# Fitting a nanobody to a surface of mixed chemistry

How does a binder cover exposed aromatic and aliphatic side chains while satisfying the charged and polar groups between them? That is the problem posed by this site, formed from strands and helices of a virulence factor domain-containing protein. The binder is a nanobody. All structures and outcomes here are computational predictions, and none has been measured experimentally.

The target sequence, possibly one domain of the protein, is: MINIKIMYWKEIPVQILVEDSCIKRSVELDQRFQQAVDSIAMFDGSMGTDAYLDGWQWIESKSNMTLEIAIDKLTKYYNEGVPDNFVSNIRDQIKNGSRNESPGSIEKWINHDKPI

The starting nanobody is: QVQLQESGGGLVQPGGSLRLSCAASGFTVSRAAMGWFRQAPGKEREFVAASAWSRGTTNYADSVKGRFTISTDNAKNTVYLQMNSLNSGDTAVYYCAANDFPYYASSKEKLYNYWGQGTQVTVSS

Numbering is sequential along each chain and follows no antibody scheme. Substitutions are always in the binder, and each design is compared with the template, the best design so far. The starting interface comes mostly from the binder's CDR3 loop, which includes positions 99–114, with help from Arg55 in CDR2.

## Arg55→Asn + Asn99→Tyr + Tyr104→Met

What happens when a charge goes and an aromatic ring changes position? The design ranks far worse. In the template, Arg55 forms a salt bridge with target Asp38, Asn99 hydrogen-bonds to target Gln15, and Tyr104 grazes target Leu53. The variant has no reliable pose, so its contacts are unknown. Neutral asparagine cannot supply the salt bridge, though any of the substitutions could be responsible.

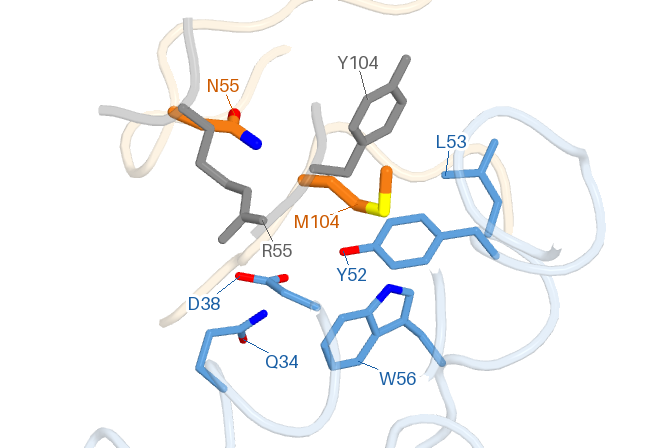
Tyr104→Met and Arg55→Asn near target Asp38, Tyr52 and Leu53, with old side chains gray, new ones orange and target residues blue. Throughout, dashed lines are the polar contacts of just the one model drawn; the text goes by what most predictions agree on, which may be fewer bonds.

## Asp100→Asn + Pro102→Ile + Asn113→Tyr

How does CDR3 fare with one acid fewer and two larger side chains? The calculation strongly disfavors it and finds no dependable pose. Asp100 normally hydrogen-bonds to target Gln15 and Ser26, while Asn113 lies against target Leu17 and bonds through the backbone to target Lys24. Pro102 only brushes target Gln34 but restricts the backbone. A weaker hydrogen-bond acceptor or a looser loop could explain the result, without implicating every substitution.

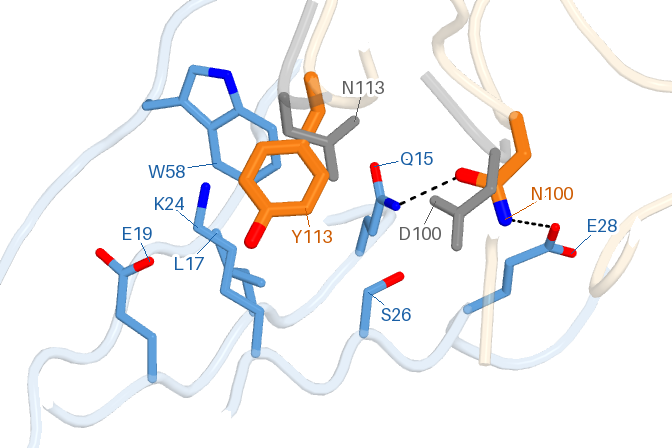
Asn113→Tyr and Asp100→Asn near target Gln15, Leu17, Lys24 and Ser26.

## Phe101→Leu + Tyr103→Asn + Tyr104→Asn

What follows from replacing three aromatic residues? Binding is predicted to weaken sharply, and the pose becomes uncertain. The template rests Phe101 against target Gln15 and Glu28, and Tyr103 against target Trp56. With asparagine at both 103 and 104, the loop probably offers too little nonpolar surface to this region.

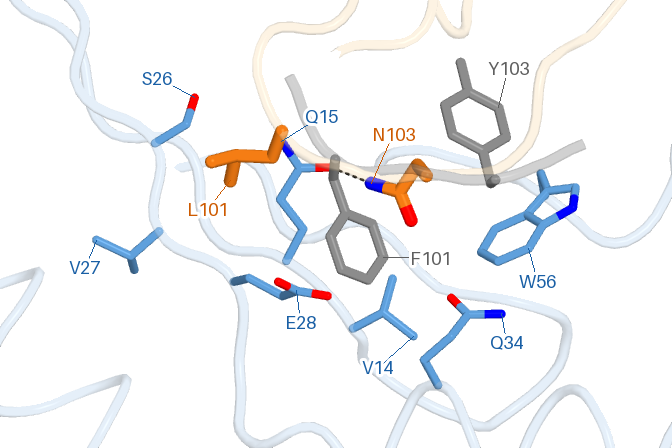
Phe101→Leu and Tyr103→Asn near target Gln15, Glu28 and Trp56.

## Phe101→Gln + Tyr104→Arg + Asn113→Lys

How do long polar side chains compare? They rank much worse, with no convincing placement of the binder. Glutamine replaces the ring beside target Gln15 and Glu28, and positive charges arrive at positions near target Leu53, Leu17 and Lys24. The cost of burying charge, or repulsion from that lysine, may contribute.

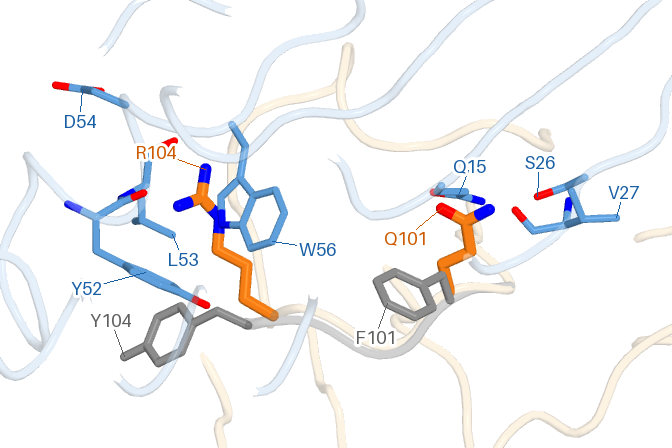
Phe101→Gln and Tyr104→Arg, overlaid on the template's pose, near target Gln15, Leu53 and Trp56.

## Arg55→Tyr + Pro102→Arg + Tyr104→Leu

What if arginine leaves CDR2 and appears in CDR3? This combination is expected to hurt, although less severely than the preceding ones. Its pose is unresolved. Tyrosine cannot pair ionically with target Asp38, and nothing shows that Arg102, near target Gln34, compensates. The effect of Leu104 cannot be separated from the others.

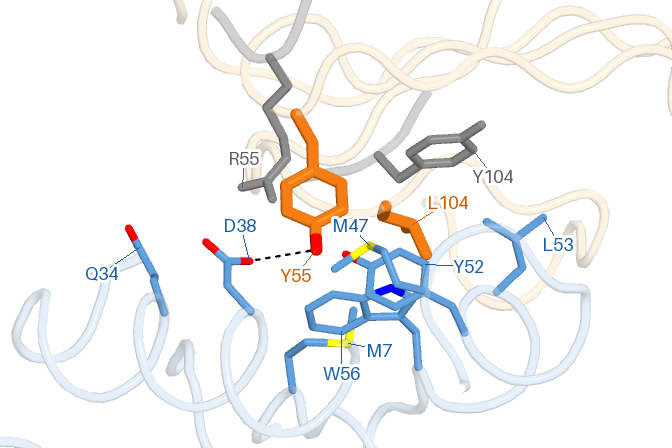
Arg55→Tyr and Tyr104→Leu near target Asp38, Tyr52 and Leu53.

## Tyr104→Arg + Ser106→Arg

What do two added arginines do? They are predicted to destabilize the complex greatly, leaving no trustworthy pose. Both original residues only skim target Leu53, so lost contacts explain little. Two bulky, mutually repelling side chains may be hard to accommodate beside a nonpolar residue.

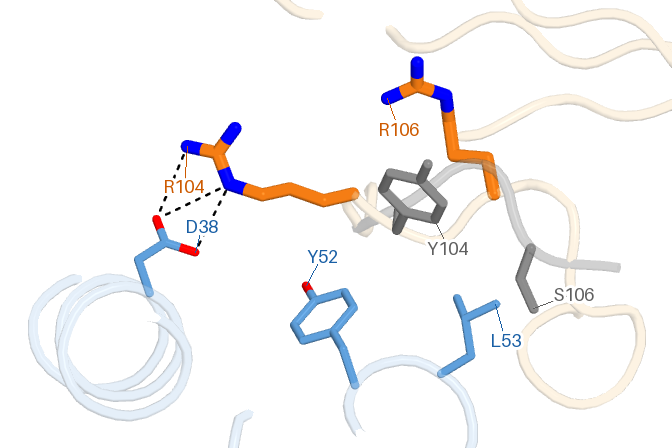
Tyr104→Arg and Ser106→Arg near target Asp38, Tyr52 and Leu53.

## Pro102→Val + Tyr114→Phe

How does a pair of nonpolar replacements rank? About level with the template, so neither is carried forward. Val102 packs against target Trp56, whereas proline only brushed target Gln34. Phe114 keeps the contact with target Lys24 and adds target Ser26, and binder Asn113 now touches target Trp58. The extra packing brings no net gain, but the hydroxyl at 114 appears dispensable here.

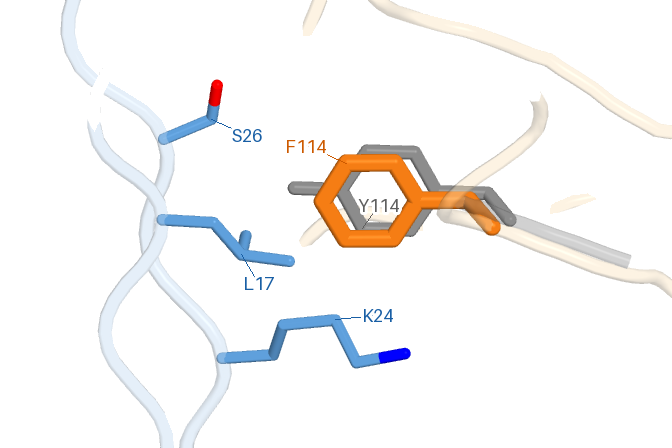
Tyr114→Phe near target Leu17, Lys24 and Ser26.

## Asp100→Thr + Tyr114→His

What comes of exchanging one polar residue for another at two positions? The design is heavily disfavored and cannot be placed with confidence. Threonine lacks the carboxylate that Asp100 offers to target Gln15 and Ser26, and histidine gives target Lys24 a smaller, more polar ring. This second setback involving Asp100 suggests, without proving, that the aspartate matters.

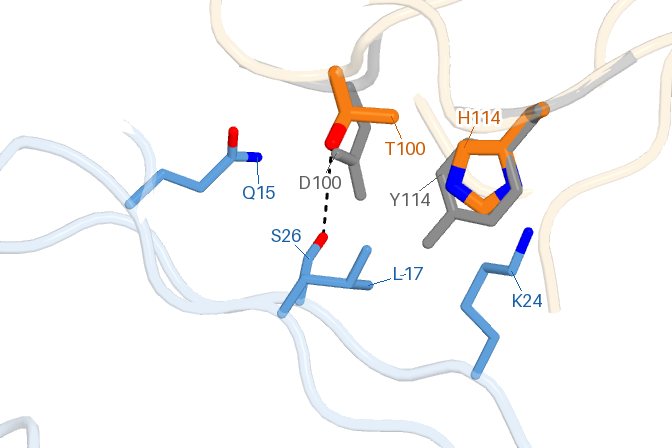
Asp100→Thr and Tyr114→His near target Gln15, Lys24 and Ser26.

## Tyr104→Phe + Lys110→Glu + Asn113→Tyr

What results from removing a hydroxyl, reversing a charge and adding a ring? Binding is predicted to strengthen greatly, and this design becomes the template.

Phe104 packs against target Met7 and Trp56, where tyrosine only grazed target Leu53; losing the hydroxyl plausibly makes the ring easier to bury. Tyr113 retains the contact with target Leu17 and the backbone bond to target Lys24, while adding packing on target Trp58 and a hydrogen bond to target Ser26. Glu110 makes a backbone hydrogen bond with that same Trp58, which lysine scarcely reached. Meanwhile, binder Lys108 trades its salt bridge with target Asp54 for a hydrogen bond to that residue's backbone.

The credit belongs to the combination. Tyr113 also appeared in a strongly disfavored design, so a substitution's companions matter.

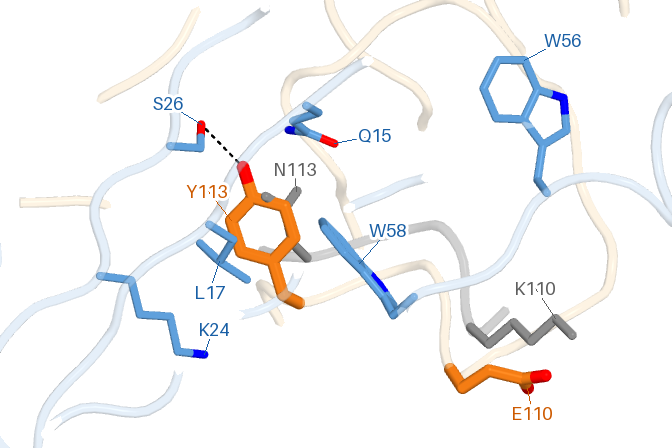
Asn113→Tyr and Lys110→Glu near target Leu17, Ser26, Trp56 and Trp58.

## Leu111→Val + Tyr113→Met

What is the effect of a shorter branch and a flexible chain? The design ranks far below the new template, and its pose is in doubt. Leu111 packs against target Met7 and Trp56, which valine may struggle to reach. Methionine at 113 has neither a ring for target Trp58 nor a hydroxyl for target Ser26.

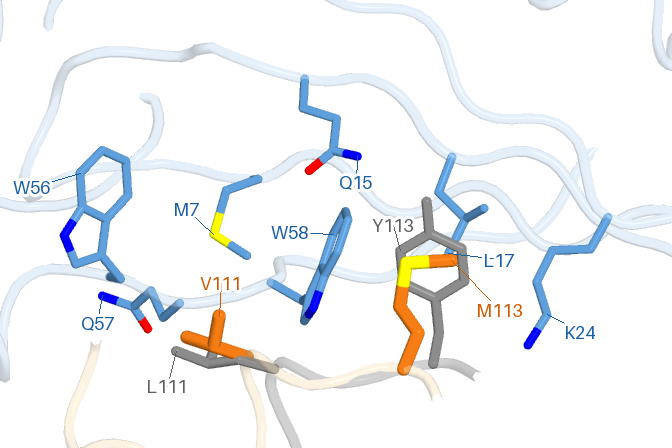
Tyr113→Met and Leu111→Val near target Met7, Leu17, Trp56 and Trp58.

## Phe104→Tyr + Ala105→Pro + Tyr113→Asn

What if two starting residues return alongside a proline? The calculation strongly disfavors this design and settles on no pose. It gives up the phenylalanine that meets target Met7 and Trp56 and the tyrosine that spans target Leu17, Ser26 and Trp58. That fits a role for both, although proline at 105, on the fringe of target Leu53, could also distort the loop.

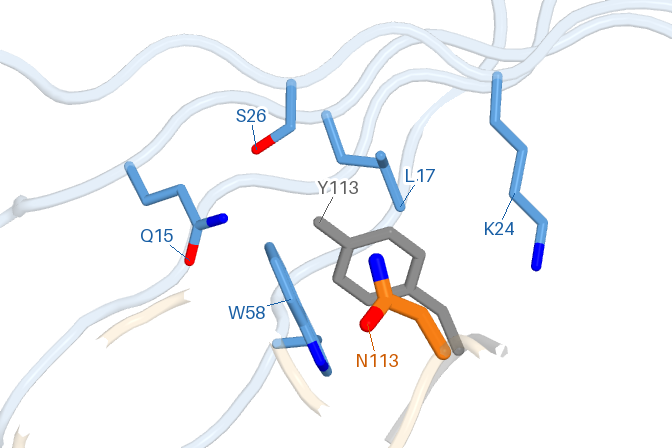
Tyr113→Asn near target Leu17, Lys24, Ser26 and Trp58.

## Arg55→Asn + Ala105→Asn + Leu111→Val

How do two asparagines and a valine fare? They are expected to hurt considerably, and no credible pose emerges. The design removes the charge facing target Asp38, shortens the side chain on target Met7 and Trp56, and puts an amide near target Leu53. Both Asn55 and Val111 recur from disfavored designs, but neither is isolated.

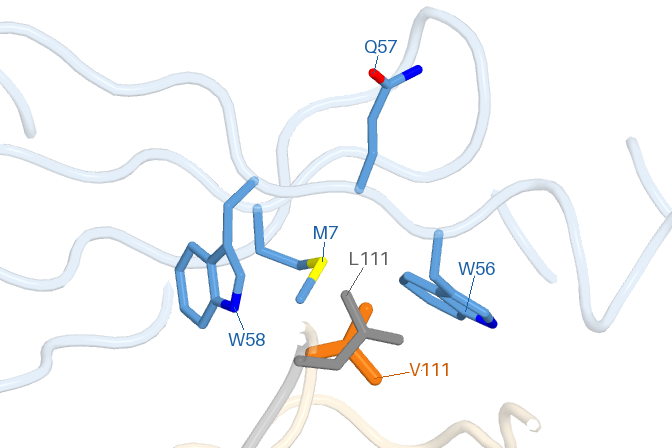
Leu111→Val near target Met7, Trp56 and Trp58.

## Phe101→Asp + Tyr113→Leu + Tyr114→Val

What happens when rings give way to an acid and aliphatic groups? A large destabilization is predicted, with the binder's position unclear. Phe101 lies against target Val14, Gln15 and Glu28, and that glutamate could repel an aspartate. Leu113 cannot offer a side-chain hydrogen bond to target Ser26, and Val114 presents less surface to target Lys24.

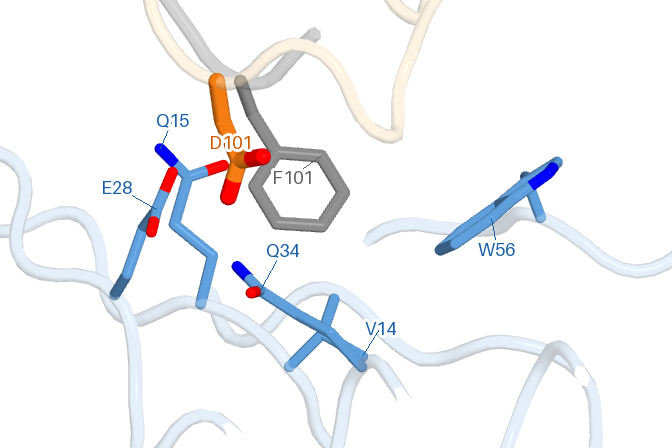
Phe101→Asp near target Val14, Gln15 and Glu28.

## Phe101→Val + Tyr103→Pro

And when rings give way to compact nonpolar residues? This design ranks better and becomes the template.

Val101 still packs against target Gln15 and Glu28 but no longer touches target Val14. Pro103 keeps contact with target Gln34 while giving up tyrosine's packing on target Trp56, its hydrogen bond to target Glu28 and its backbone bond to target Tyr52. Elsewhere, binder Pro102 settles against target Trp56, and binder Tyr113 gains packing on target Ser26.

The contacts alone do not explain the gain. Consecutive prolines may hold the loop in a suitable shape, and smaller side chains may let their neighbors approach. Evidently neither position requires a ring.

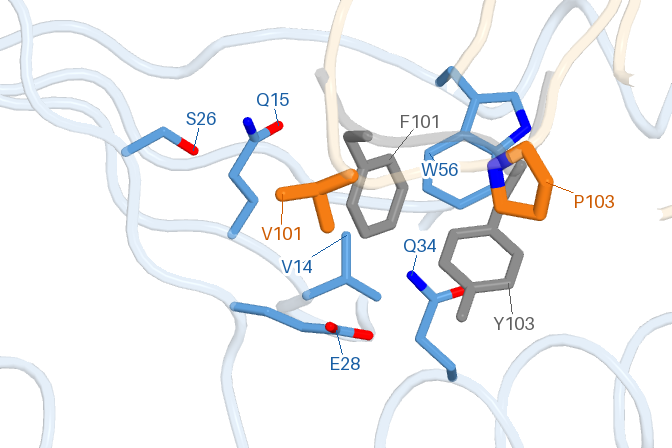
Tyr103→Pro and Phe101→Val near target Gln15, Glu28, Gln34 and Trp56.

## Pro103→Gln + Glu110→Trp

What do a flexible amide and a large indole bring? Predicted binding weakens markedly. Gln103 packs against target Trp56, where proline met target Gln34. Trp110 keeps the backbone bond to target Trp58 and adds packing on target Trp56, Gln57 and Trp58. However, binder Pro102 and Leu111 both lose contact with target Trp56. The new contacts seem to displace better ones, and removing a proline may also loosen the loop.

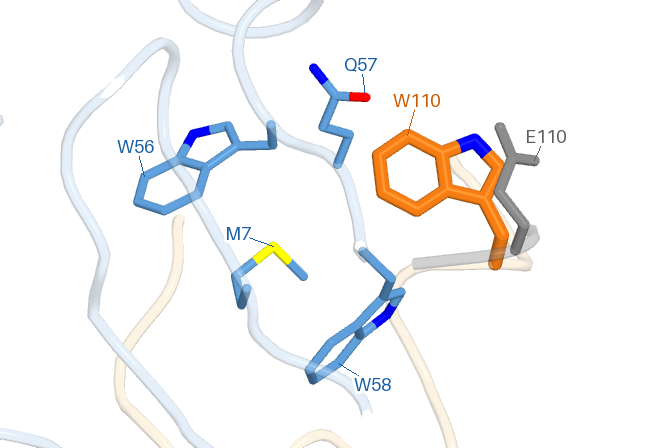
Glu110→Trp near target Trp56, Gln57 and Trp58.

## Ser106→Met + Leu111→Tyr

What does enlarging two side chains do? The result ranks much worse and lacks a reliable pose. Ser106 only skirts target Leu53, whereas Leu111 fits against target Met7 and Trp56. Designs with either smaller valine or larger tyrosine at 111 are disfavored, hinting at a close fit for leucine, though each carries other substitutions.

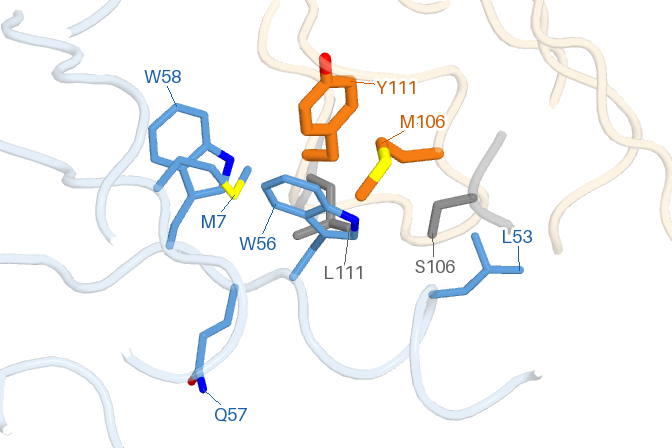
Leu111→Tyr and Ser106→Met near target Met7, Leu53 and Trp56.

## Asn59→Ser + Asn99→Arg + Asp100→Gln

How does the template respond to different polar groups in CDR2 and CDR3? The change is expected to hurt badly, and the pose is indeterminate. Binder Asn59 hardly touches target Leu53, but Asn99 and Asp100 hydrogen-bond to target Gln15 and Ser26, respectively. Their longer replacements may overshoot these partners, and they make the loop more positive.

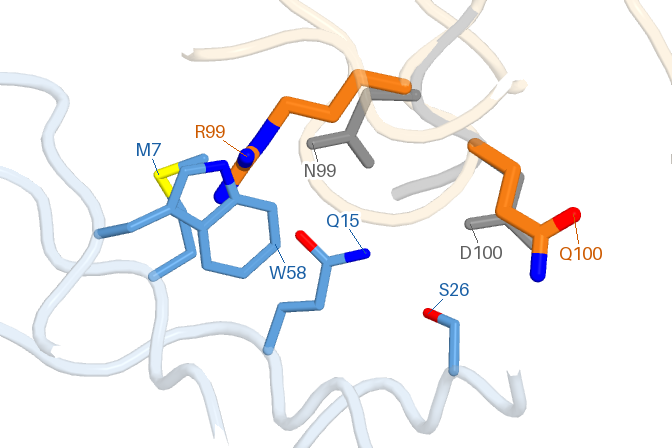
Asn99→Arg and Asp100→Gln, overlaid on the template's pose, near target Gln15 and Ser26.

## Asn99→Ser + Ala105→Ser

What about two serines? They are strongly disfavored, with no well-defined pose. Serine may be too short to reproduce the bond from Asn99 to target Gln15. At 105 it adds polarity near target Leu53, although alanine's faint contact there explains little.

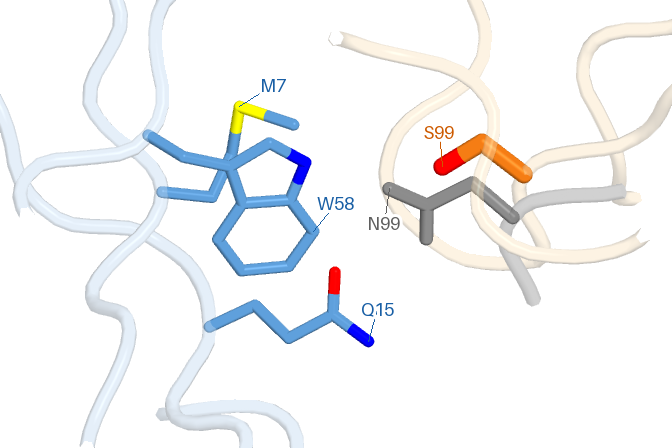
Asn99→Ser near target Met7, Gln15 and Trp58.

## What this target wants from a binder

The best design carries Phe101→Val + Tyr103→Pro + Tyr104→Phe + Lys110→Glu + Asn113→Tyr. It ranks far better than the start, and its interface is predicted with confidence.

Its sequence is: QVQLQESGGGLVQPGGSLRLSCAASGFTVSRAAMGWFRQAPGKEREFVAASAWSRGTTNYADSVKGRFTISTDNAKNTVYLQMNSLNSGDTAVYYCAANDVPPFASSKEELYYYWGQGTQVTVSS

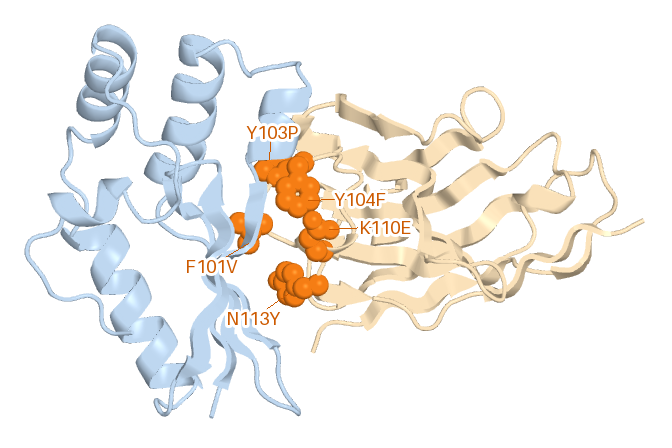
The whole final complex, with the target pale blue, the binder pale orange and side chains that differ from the start as orange spheres.

The predictions favor a nonpolar cluster over target Met7 and Trp56, supplied by binder Pro102, Phe104 and Leu111. They favor compact residues alongside it: Val101 against target Gln15 and Glu28, and Pro103 against target Gln34. At 113, tyrosine combines packing on target Leu17 and Trp58 with a hydrogen bond to target Ser26 and a backbone bond to target Lys24.

Among polar contacts, the predictions favor keeping Asn99 for target Gln15 and Asp100 for target Ser26. Glu110 bonds to target Trp58 through the backbone, so its charge is not shown to be necessary. Binder Arg31 in CDR1, Arg55 and Lys108 form salt bridges with target Glu28, Asp38 and Asp54, respectively, the last being present again in the final model.

The calculation disfavors designs that replace Arg55, Asn99 or Asp100, resize Leu111, put polar or charged residues at 101, add arginines near target Leu53, or crowd target Trp56 with extra bulk. Because every design changes several residues, these preferences are inferences from combinations, and they favor a well-fitted loop over one that simply adds contacts.